Interviewer: A glutamate follows two glycines on a loop of our target, a DUF1330 domain-containing protein from Pseudomonadota.

The target reads: MSAFLIANVEVTNPEQYKQYQEFSSIAMKTHNVKVLVRGGETVTLEGNAPLRTVVMEFDTLEQAQAFHDSEEYRRARQAREGAANMTMYVVQGL

The starting antibody Fv reads: VH: QITLKESGPTLVKPTQTLTLTCTFSGFDDEDDVWVVSWIRQPPGKALEWLASINFRGYKSNNPSLKSRLTVTKDTSKNQVVLTMTNMDPVDTATYYCARYDNDDGYYNLLDIWGQGTLVTVSS VL: DIQMTQSPSSLSTSVGDRVTITCRASQDINKRLAWYQQKPGKAPKLLIYAAKILQSGVASRFSGSGSGTDFTFTISSLQPEDVATYFCQQYNGRPKTFGQGTKLEIK

This is the structural model for those sequences.
Amino acid sequence: MSAFLIANVEVTNPEQYKQYQEFSSIAMKTHNVKVLVRGGETVTLEGNAPLRTVVMEFDTLEQAQAFHDSEEYRRARQAREGAANMTMYVVQGL
Amino acid sequence: QITLKESGPTLVKPTQTLTLTCTFSGFDDEDDVWVVSWIRQPPGKALEWLASINFRGYKSNNPSLKSRLTVTKDTSKNQVVLTMTNMDPVDTATYYCARYDNDDGYYNLLDIWGQGTLVTVSS
Amino acid sequence: DIQMTQSPSSLSTSVGDRVTITCRASQDINKRLAWYQQKPGKAPKLLIYAAKILQSGVASRFSGSGSGTDFTFTISSLQPEDVATYFCQQYNGRPKTFGQGTKLEIK
Repeated sequence: MSAFLIANVEVTNPEQYKQYQEFSSIAMKTHNVKVLVRGGETVTLEGNAPLRTVVMEFDTLEQAQAFHDSEEYRRARQAREGAANMTMYVVQGL
Repeated sequence: QITLKESGPTLVKPTQTLTLTCTFSGFDDEDDVWVVSWIRQPPGKALEWLASINFRGYKSNNPSLKSRLTVTKDTSKNQVVLTMTNMDPVDTATYYCARYDNDDGYYNLLDIWGQGTLVTVSS
Repeated sequence: DIQMTQSPSSLSTSVGDRVTITCRASQDINKRLAWYQQKPGKAPKLLIYAAKILQSGVASRFSGSGSGTDFTFTISSLQPEDVATYFCQQYNGRPKTFGQGTKLEIK
């Protein structure tokens, strides 16, 4: 079974958001995160799809939450402050 | 410095197959997140998206042209290749390759364009 | 396909004037709209994405607004170098589609 960390993102300050991405890439590498989607092309079929989607896969919900709260990712979250509107959540896979 | 340049024939006859090559530079070999698109513009008309291919080789095509288009990549040569079958005079257009940075992949934007190449289809 | 309709098709005005161009989508595209500038014989240049965000290196006199189906592109004070064709593009659905363009000229 896998768990997924999903982010729905609207970037509001692209230059600052790139700085966040530098830190978040370091955090992802440090924790050996499997990134399945990172801002890939989105085609809206029904309703309003998020402008940017990120999907990361973990072994458990607890590991996904631990990544979000890790020191490396907390540094990325500080760099992101004010650069994007973001909804981020963790969901249990089958 | 990222650059793109289109190359290929400028004149084809009706029913022939067009092959265009987009040669790119300035992408890092460690750059895993890019998309290259082919777009055309008939003289005096709107731009039309044709096809895209990403760094992993995943492709998408304009549904109205799906059966006529093939897009491939050869990363050893820094090239993306468009093939379009059964050319017709209505396919006369300037053909562009363009890319967007999928690290910014937020918008599928075409932020870097080649200079374009005019392809004339005449009998 | 999602149709993009621009207005006006052409516009002639004076240096220093405010320029407004509109773009309407045939269905809701959220904010997935870009604006391009194209000078004769040149490739398009991206100016604005996500309806309102300026691309890096683009002059601040350019701006965009809107969401859903109705979008506006503005040049606050027209400069001689702004003579070009401007067009919108939606990237909410496939195929990605473009407006027919607005040719901007200076009197």

How should we read what follows?

Designer: Every structure and outcome is computed, not measured. Antibody residues carry HC or LC, for heavy or light chain, and unprefixed residues are the target's. Numbering is sequential along each chain.

Interviewer: Take HC N102W with LC R32Y. The asparagine grazes G39 and G40; the arginine rests on T42 and L51 and hydrogen-bonds to the A49 and P50 backbone. Where does this variant land against the template, our best design so far?

Designer: Below it, in the prediction, with no reliable pose. Tyrosine probably cannot reproduce arginine's backbone bonds, though the bulky tryptophan could also be responsible.

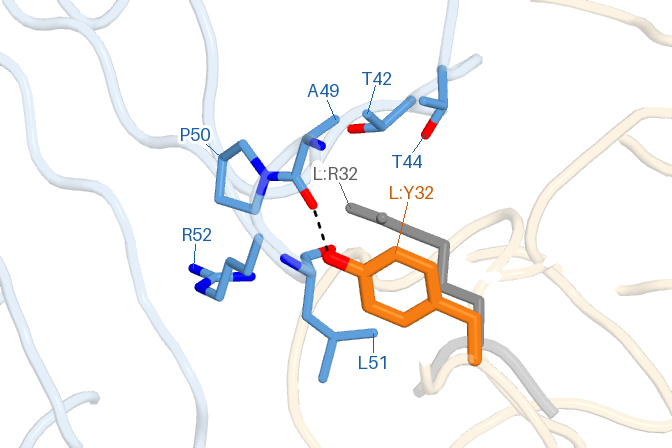
LC R32Y near T42, A49, P50 and L51, with the old side chain gray, the new one orange and target residues blue. Throughout, dashed lines are the polar contacts of just the one model drawn; only those that persist from model to model count as bonds in the text.

Interviewer: LC D28 brushes N48, and LC N92 hydrogen-bonds to T44. Say whether LC D28Q with LC N92Y raises binding.

Designer: It doesn't; predicted binding falls. The pose is uncertain, but tyrosine may fit poorly where a small amide meets T44.

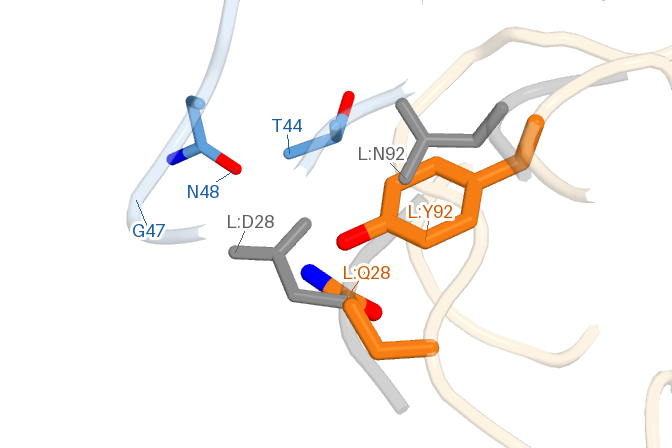
LC N92Y and LC D28Q with T44, G47 and N48.

Interviewer: Does LC Y91L, at a CDR-L3 position skimming T42, tend to improve or spoil binding?

Designer: It tends to improve it in the model, and joins the template. Leucine also just skims T42, so the contacts don't explain the gain.

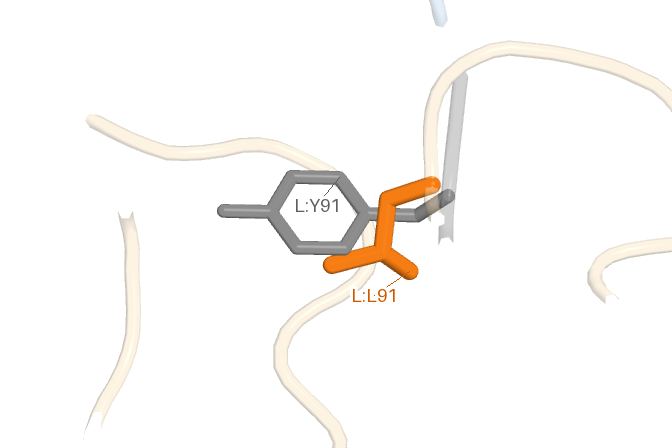
LC Y91L, with no target residue close enough to draw.

Interviewer: HC V33M, HC V36I, LC R32N and LC R94L come together. The valines lack steady contacts, LC R32 holds the P50 loop, and LC R94 salt-bridges E41. Where does this land?

Designer: Below the template, computationally, without a dependable pose. Removing two interface arginines is the likeliest cause.

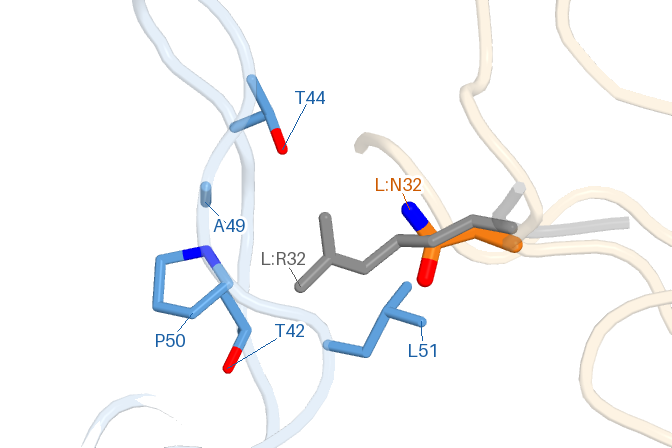
LC R32N beside T42, A49, P50 and L51.

Interviewer: Does LC R94F alone raise binding? That arginine pairs with E41 and leans on V43.

Designer: No, it lowers predicted binding. No clear pose emerges; this template may depend on that charge pair.

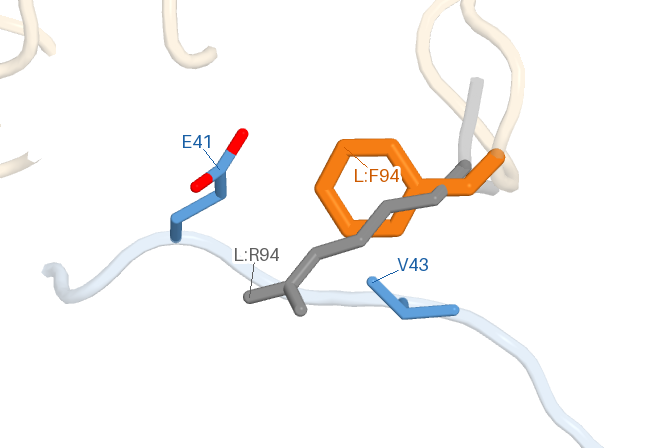
LC R94F with E41 and V43.

Interviewer: HC N102, in CDR-H3, lightly touches R38 through E41, and R52. Does HC N102Q improve or spoil binding?

Designer: Seemingly neither, in the model, so the template stays. The longer glutamine hydrogen-bonds to the R38 backbone and lies over both glycines, while its own backbone bonds to R52, all without evident benefit.

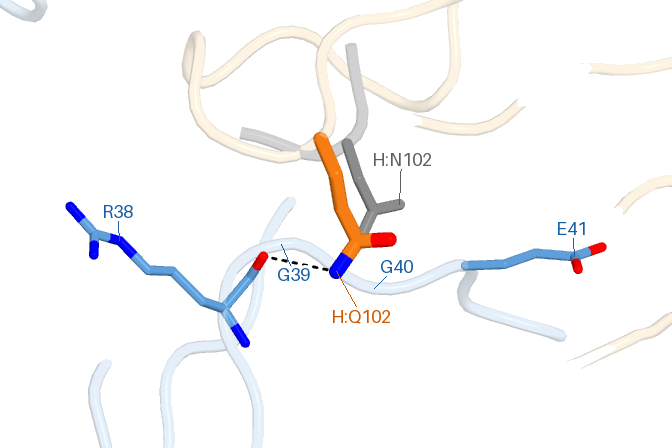
HC N102Q beside R38, G39, G40 and E41.

Interviewer: Now pair HC N102Q with LC K31R, where the lysine salt-bridges E10. Where does that land?

Designer: On par, by prediction, and neither is kept. Arginine preserves the bridge and reaches L51, but LC N92 loses its backbone bond with T44, perhaps offsetting the additions.

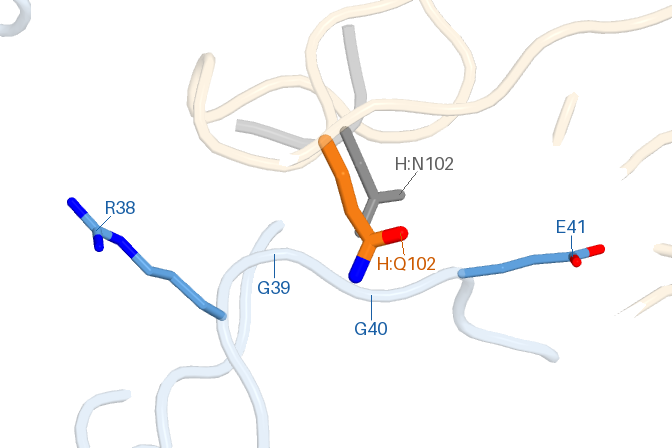
HC N102Q in the paired variant, with R38 through E41.

Interviewer: HC Y106 has no steady contact in this template, and LC I53, in CDR-L2, rests on P14. Say whether HC Y106T with LC I53Y raises binding.

Designer: It does in the model, and both are kept. LC Y53 hydrogen-bonds to E10 and lies against T12, and LC Y49 gains a bond to the V11 backbone, though LC K31 loses its bridge. The threonine makes no steady contact but might reshape CDR-H3, so neither gets sole credit.

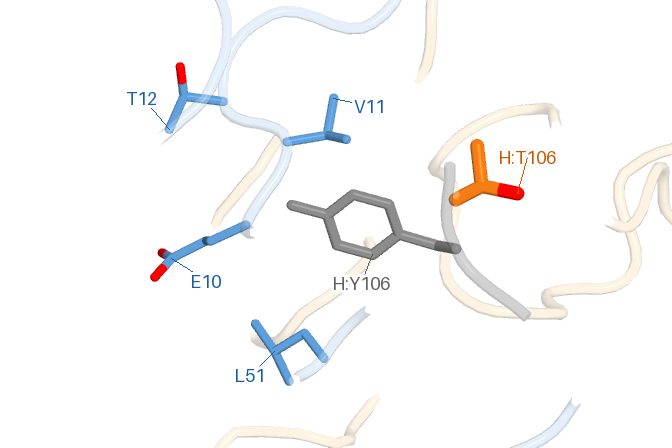
HC Y106T with E10, V11, T12 and L51.

Interviewer: Consider HC D103Y, HC Y107R, LC S56Y and LC K96H. In order, the old residues bridge R38 and R52, bond to the V11 backbone, touch E15, and bridge E41. Do they improve or spoil binding?

Designer: They are predicted to spoil it. HC Y103 has no steady partner, HC R107 merely grazes P14, LC Y56 still touches E15, and LC H96 only hydrogen-bonds to E41. The lost salt bridges plausibly matter.

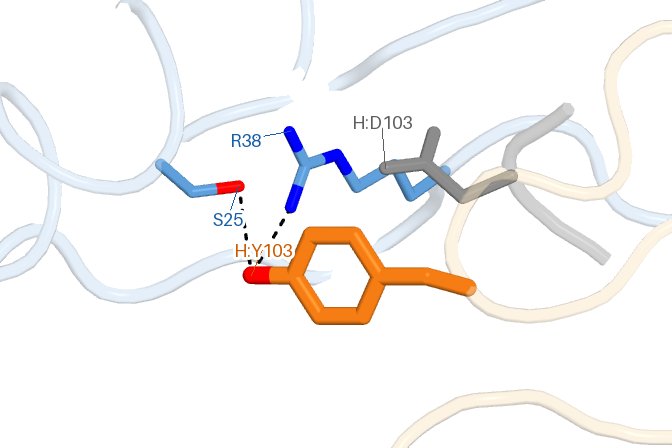
HC D103Y near S25 and R38, with the old binder laid onto the new pose.

Interviewer: Where does the combination of HC V33L, HC N102Q, HC L109A and LC R94F land? The valine and asparagine brush R38, the leucine has no steady contact, and the arginine bridges E41.

Designer: Above the template, by prediction, so all four carry forward. HC L33 sits against R38, HC Q102 bonds to its backbone, and LC F94 lies on E41; HC A109 has no steady partner. Earlier, the glutamine alone is neutral and the phenylalanine harmful, so their surroundings probably matter.

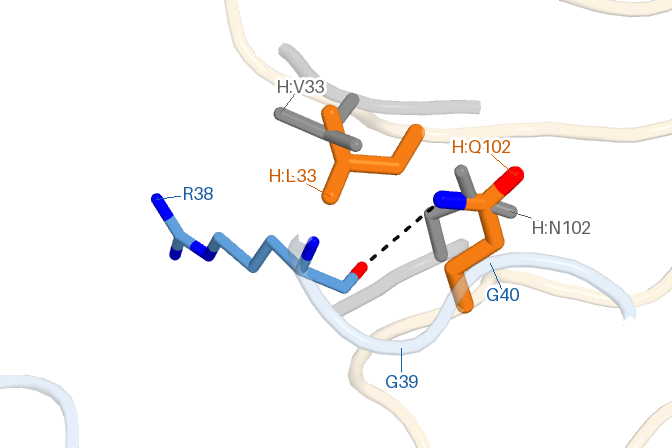
HC N102Q and HC V33L with R38, G39 and G40.

Interviewer: Do HC D103F, LC R32Y, LC Y53F and LC L91D together raise binding? The originals respectively bridge R38 and R52, bond to the P50 backbone, bond to E10, and skim T42.

Designer: No, predicted binding drops sharply, and no trustworthy pose remains. Three polar anchors go at once, and the new aspartate may bury a charge; their shares can't be separated.

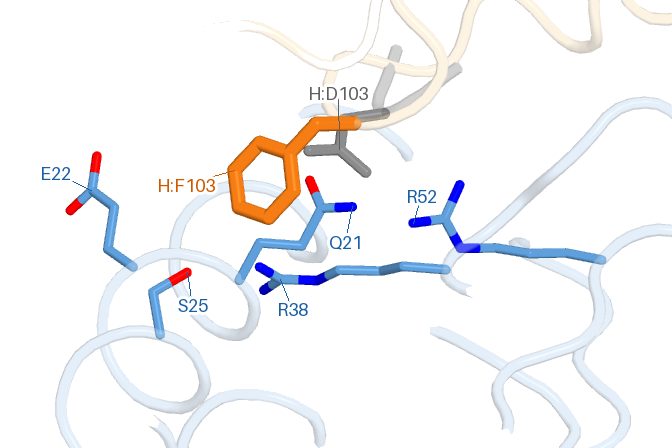
HC D103F among Q21, E22, S25, R38 and R52.

Interviewer: HC G105, in CDR-H3, has no lasting target contact. Does HC G105P improve or spoil binding?

Designer: It improves modelled binding and is kept. Proline nestles against V11 and P14, while HC Y100 gains contact with E41 and HC Y107 with R52. The ring likely suits that nonpolar patch and may stiffen the loop.

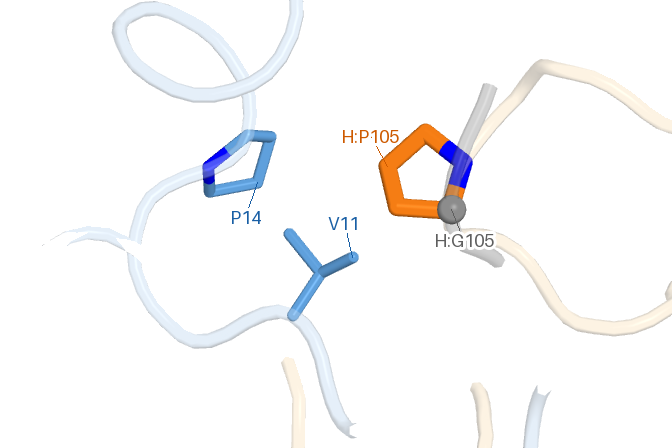
HC G105P with V11 and P14.

Interviewer: HC Y107 hydrogen-bonds to the V11 backbone and rests on L51 and R52. Where does HC Y107F land?

Designer: Below the template, as computed. Phenylalanine touches V11 and L51 but cannot make that bond, and other contacts with E41 and T44 disappear. The hydroxyl probably helps position the whole loop.

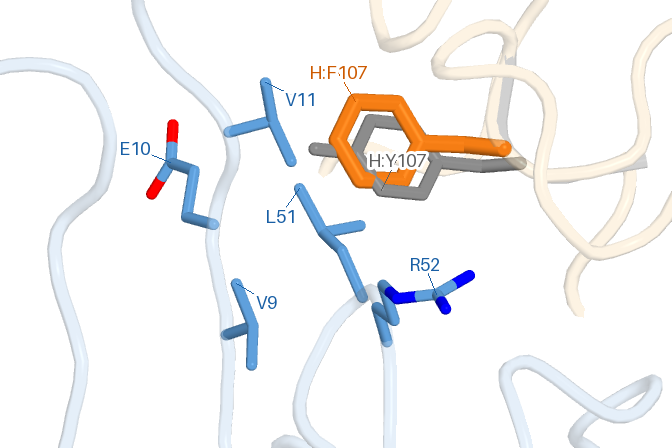
HC Y107F near V9, E10, V11, L51 and R52.

Interviewer: Say whether HC Y100R raises binding. The tyrosine lies against E41 and hydrogen-bonds to it.

Designer: It doesn't; predicted binding is flat, and tyrosine stays. Arginine only grazes G39, and the contacts don't explain why losing E41 costs nothing.

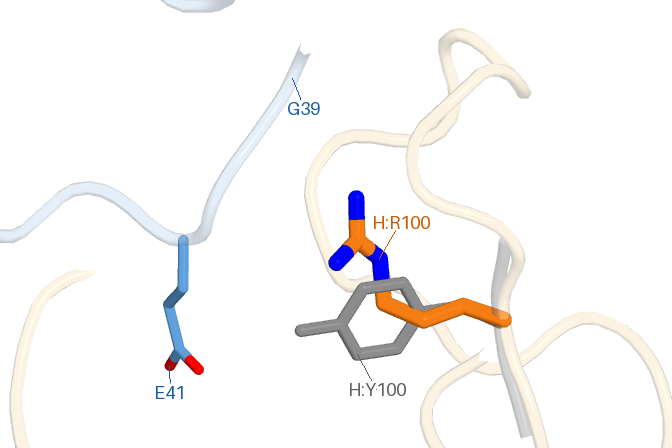
HC Y100R with G39 and E41.

Interviewer: Could you tell me whether HC S60R improves or spoils binding? This CDR-H2 serine has no steady target partner.

Designer: It is expected to improve it, and enters the template. Arginine is long enough to salt-bridge E41, which apparently outweighs HC Y100 and LC F94 losing their contacts there.

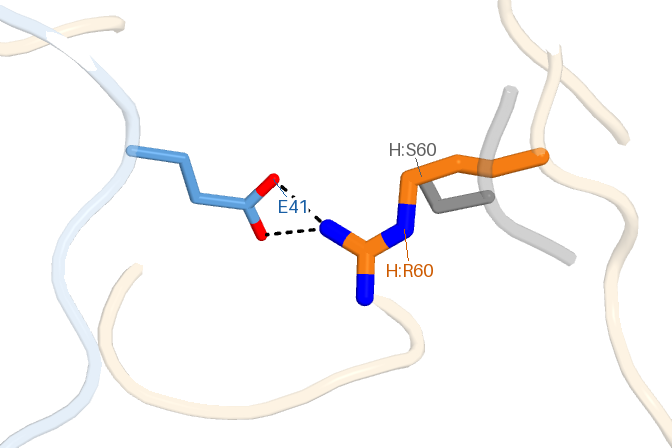
HC S60R with E41.

Interviewer: LC K96, in CDR-L3, also salt-bridges E41. Where does LC K96R land?

Designer: Above the template in the prediction, so it is kept. The arginine hardly reaches E41, but HC Y100 and LC F94 regain their contacts. The benefit may come from a better arrangement around the glutamate.

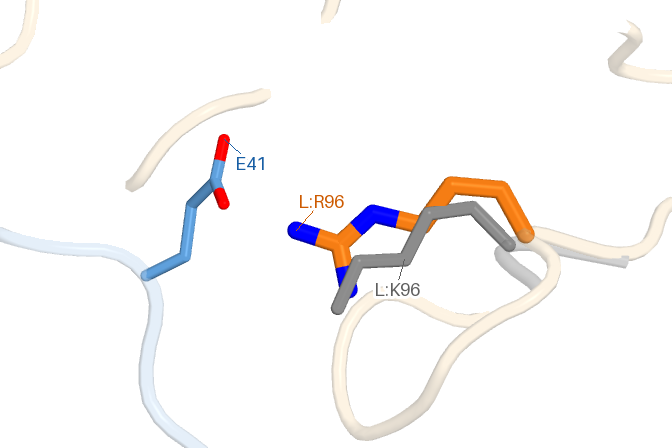
LC K96R with E41.

Interviewer: Take HC R60H, HC Y100K, LC N30F and LC F94Y. The asparagine brushes T44 and G47 through A49; the other three engage E41. Does this raise binding?

Designer: No, computed binding is far lower. Histidine only grazes E41, and lysine has no steady contact. LC F30 meets T44, LC Y94 hydrogen-bonds to E41 and LC R96 bridges it, but these seemingly cannot replace the heavy chain's grip.

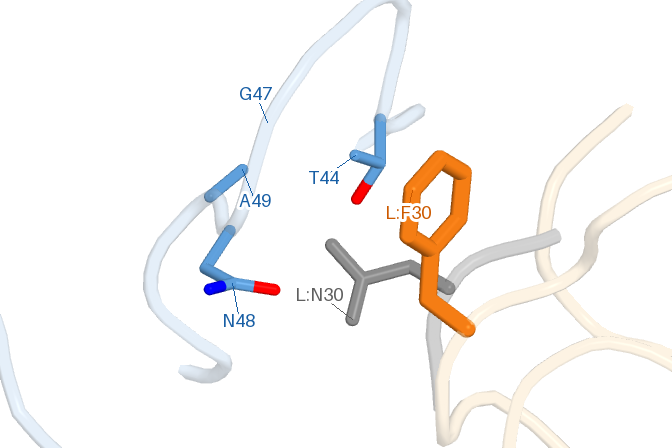
LC N30F with T44, G47, N48 and A49.

Interviewer: Which design is best overall?

Designer: The template completed by LC K96R, predicted to bind far better than the start. It also carries HC V33L, HC S60R, HC N102Q, HC G105P, HC Y106T, HC L109A, LC I53Y, LC Y91L and LC R94F, and its interface is confidently modelled.

It reads: VH: QITLKESGPTLVKPTQTLTLTCTFSGFDDEDDLWVVSWIRQPPGKALEWLASINFRGYKRNNPSLKSRLTVTKDTSKNQVVLTMTNMDPVDTATYYCARYDQDDPTYNALDIWGQGTLVTVSS VL: DIQMTQSPSSLSTSVGDRVTITCRASQDINKRLAWYQQKPGKAPKLLIYAAKYLQSGVASRFSGSGSGTDFTFTISSLQPEDVATYFCQQLNGFPRTFGQGTKLEIK

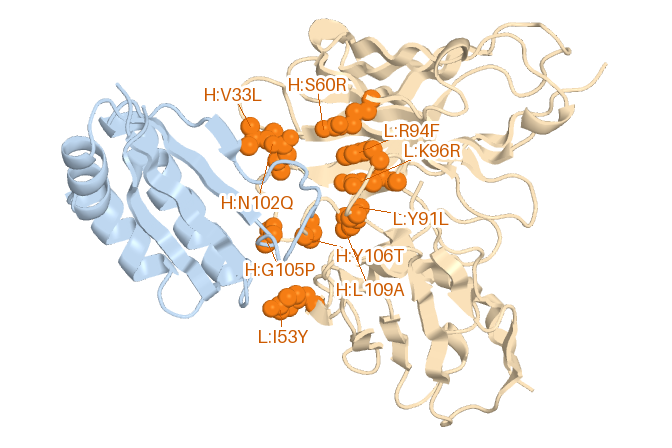
The final complex, with the target pale blue, the binder pale orange and side chains that differ from the start as orange spheres.

Interviewer: So what does this target want from a binder?

Designer: The predictions favor surrounding E41 with a long cation, HC R60, and the rings of HC Y100 and LC F94, with LC R96 nearby. They favor an acid, HC D103, facing R38 and R52, and a compact nonpolar ring, HC P105, against V11 and P14. Hydrogen-bond donors complete the interface: HC Y107 to the V11 backbone, LC R32 to the P50 backbone, LC Y53 to E10 and LC N92 to T44.

They disfavor removing the hydroxyl of HC Y107. Aromatics in place of HC D103, LC R32 or LC N92 also look best avoided, although that evidence comes only from combined replacements.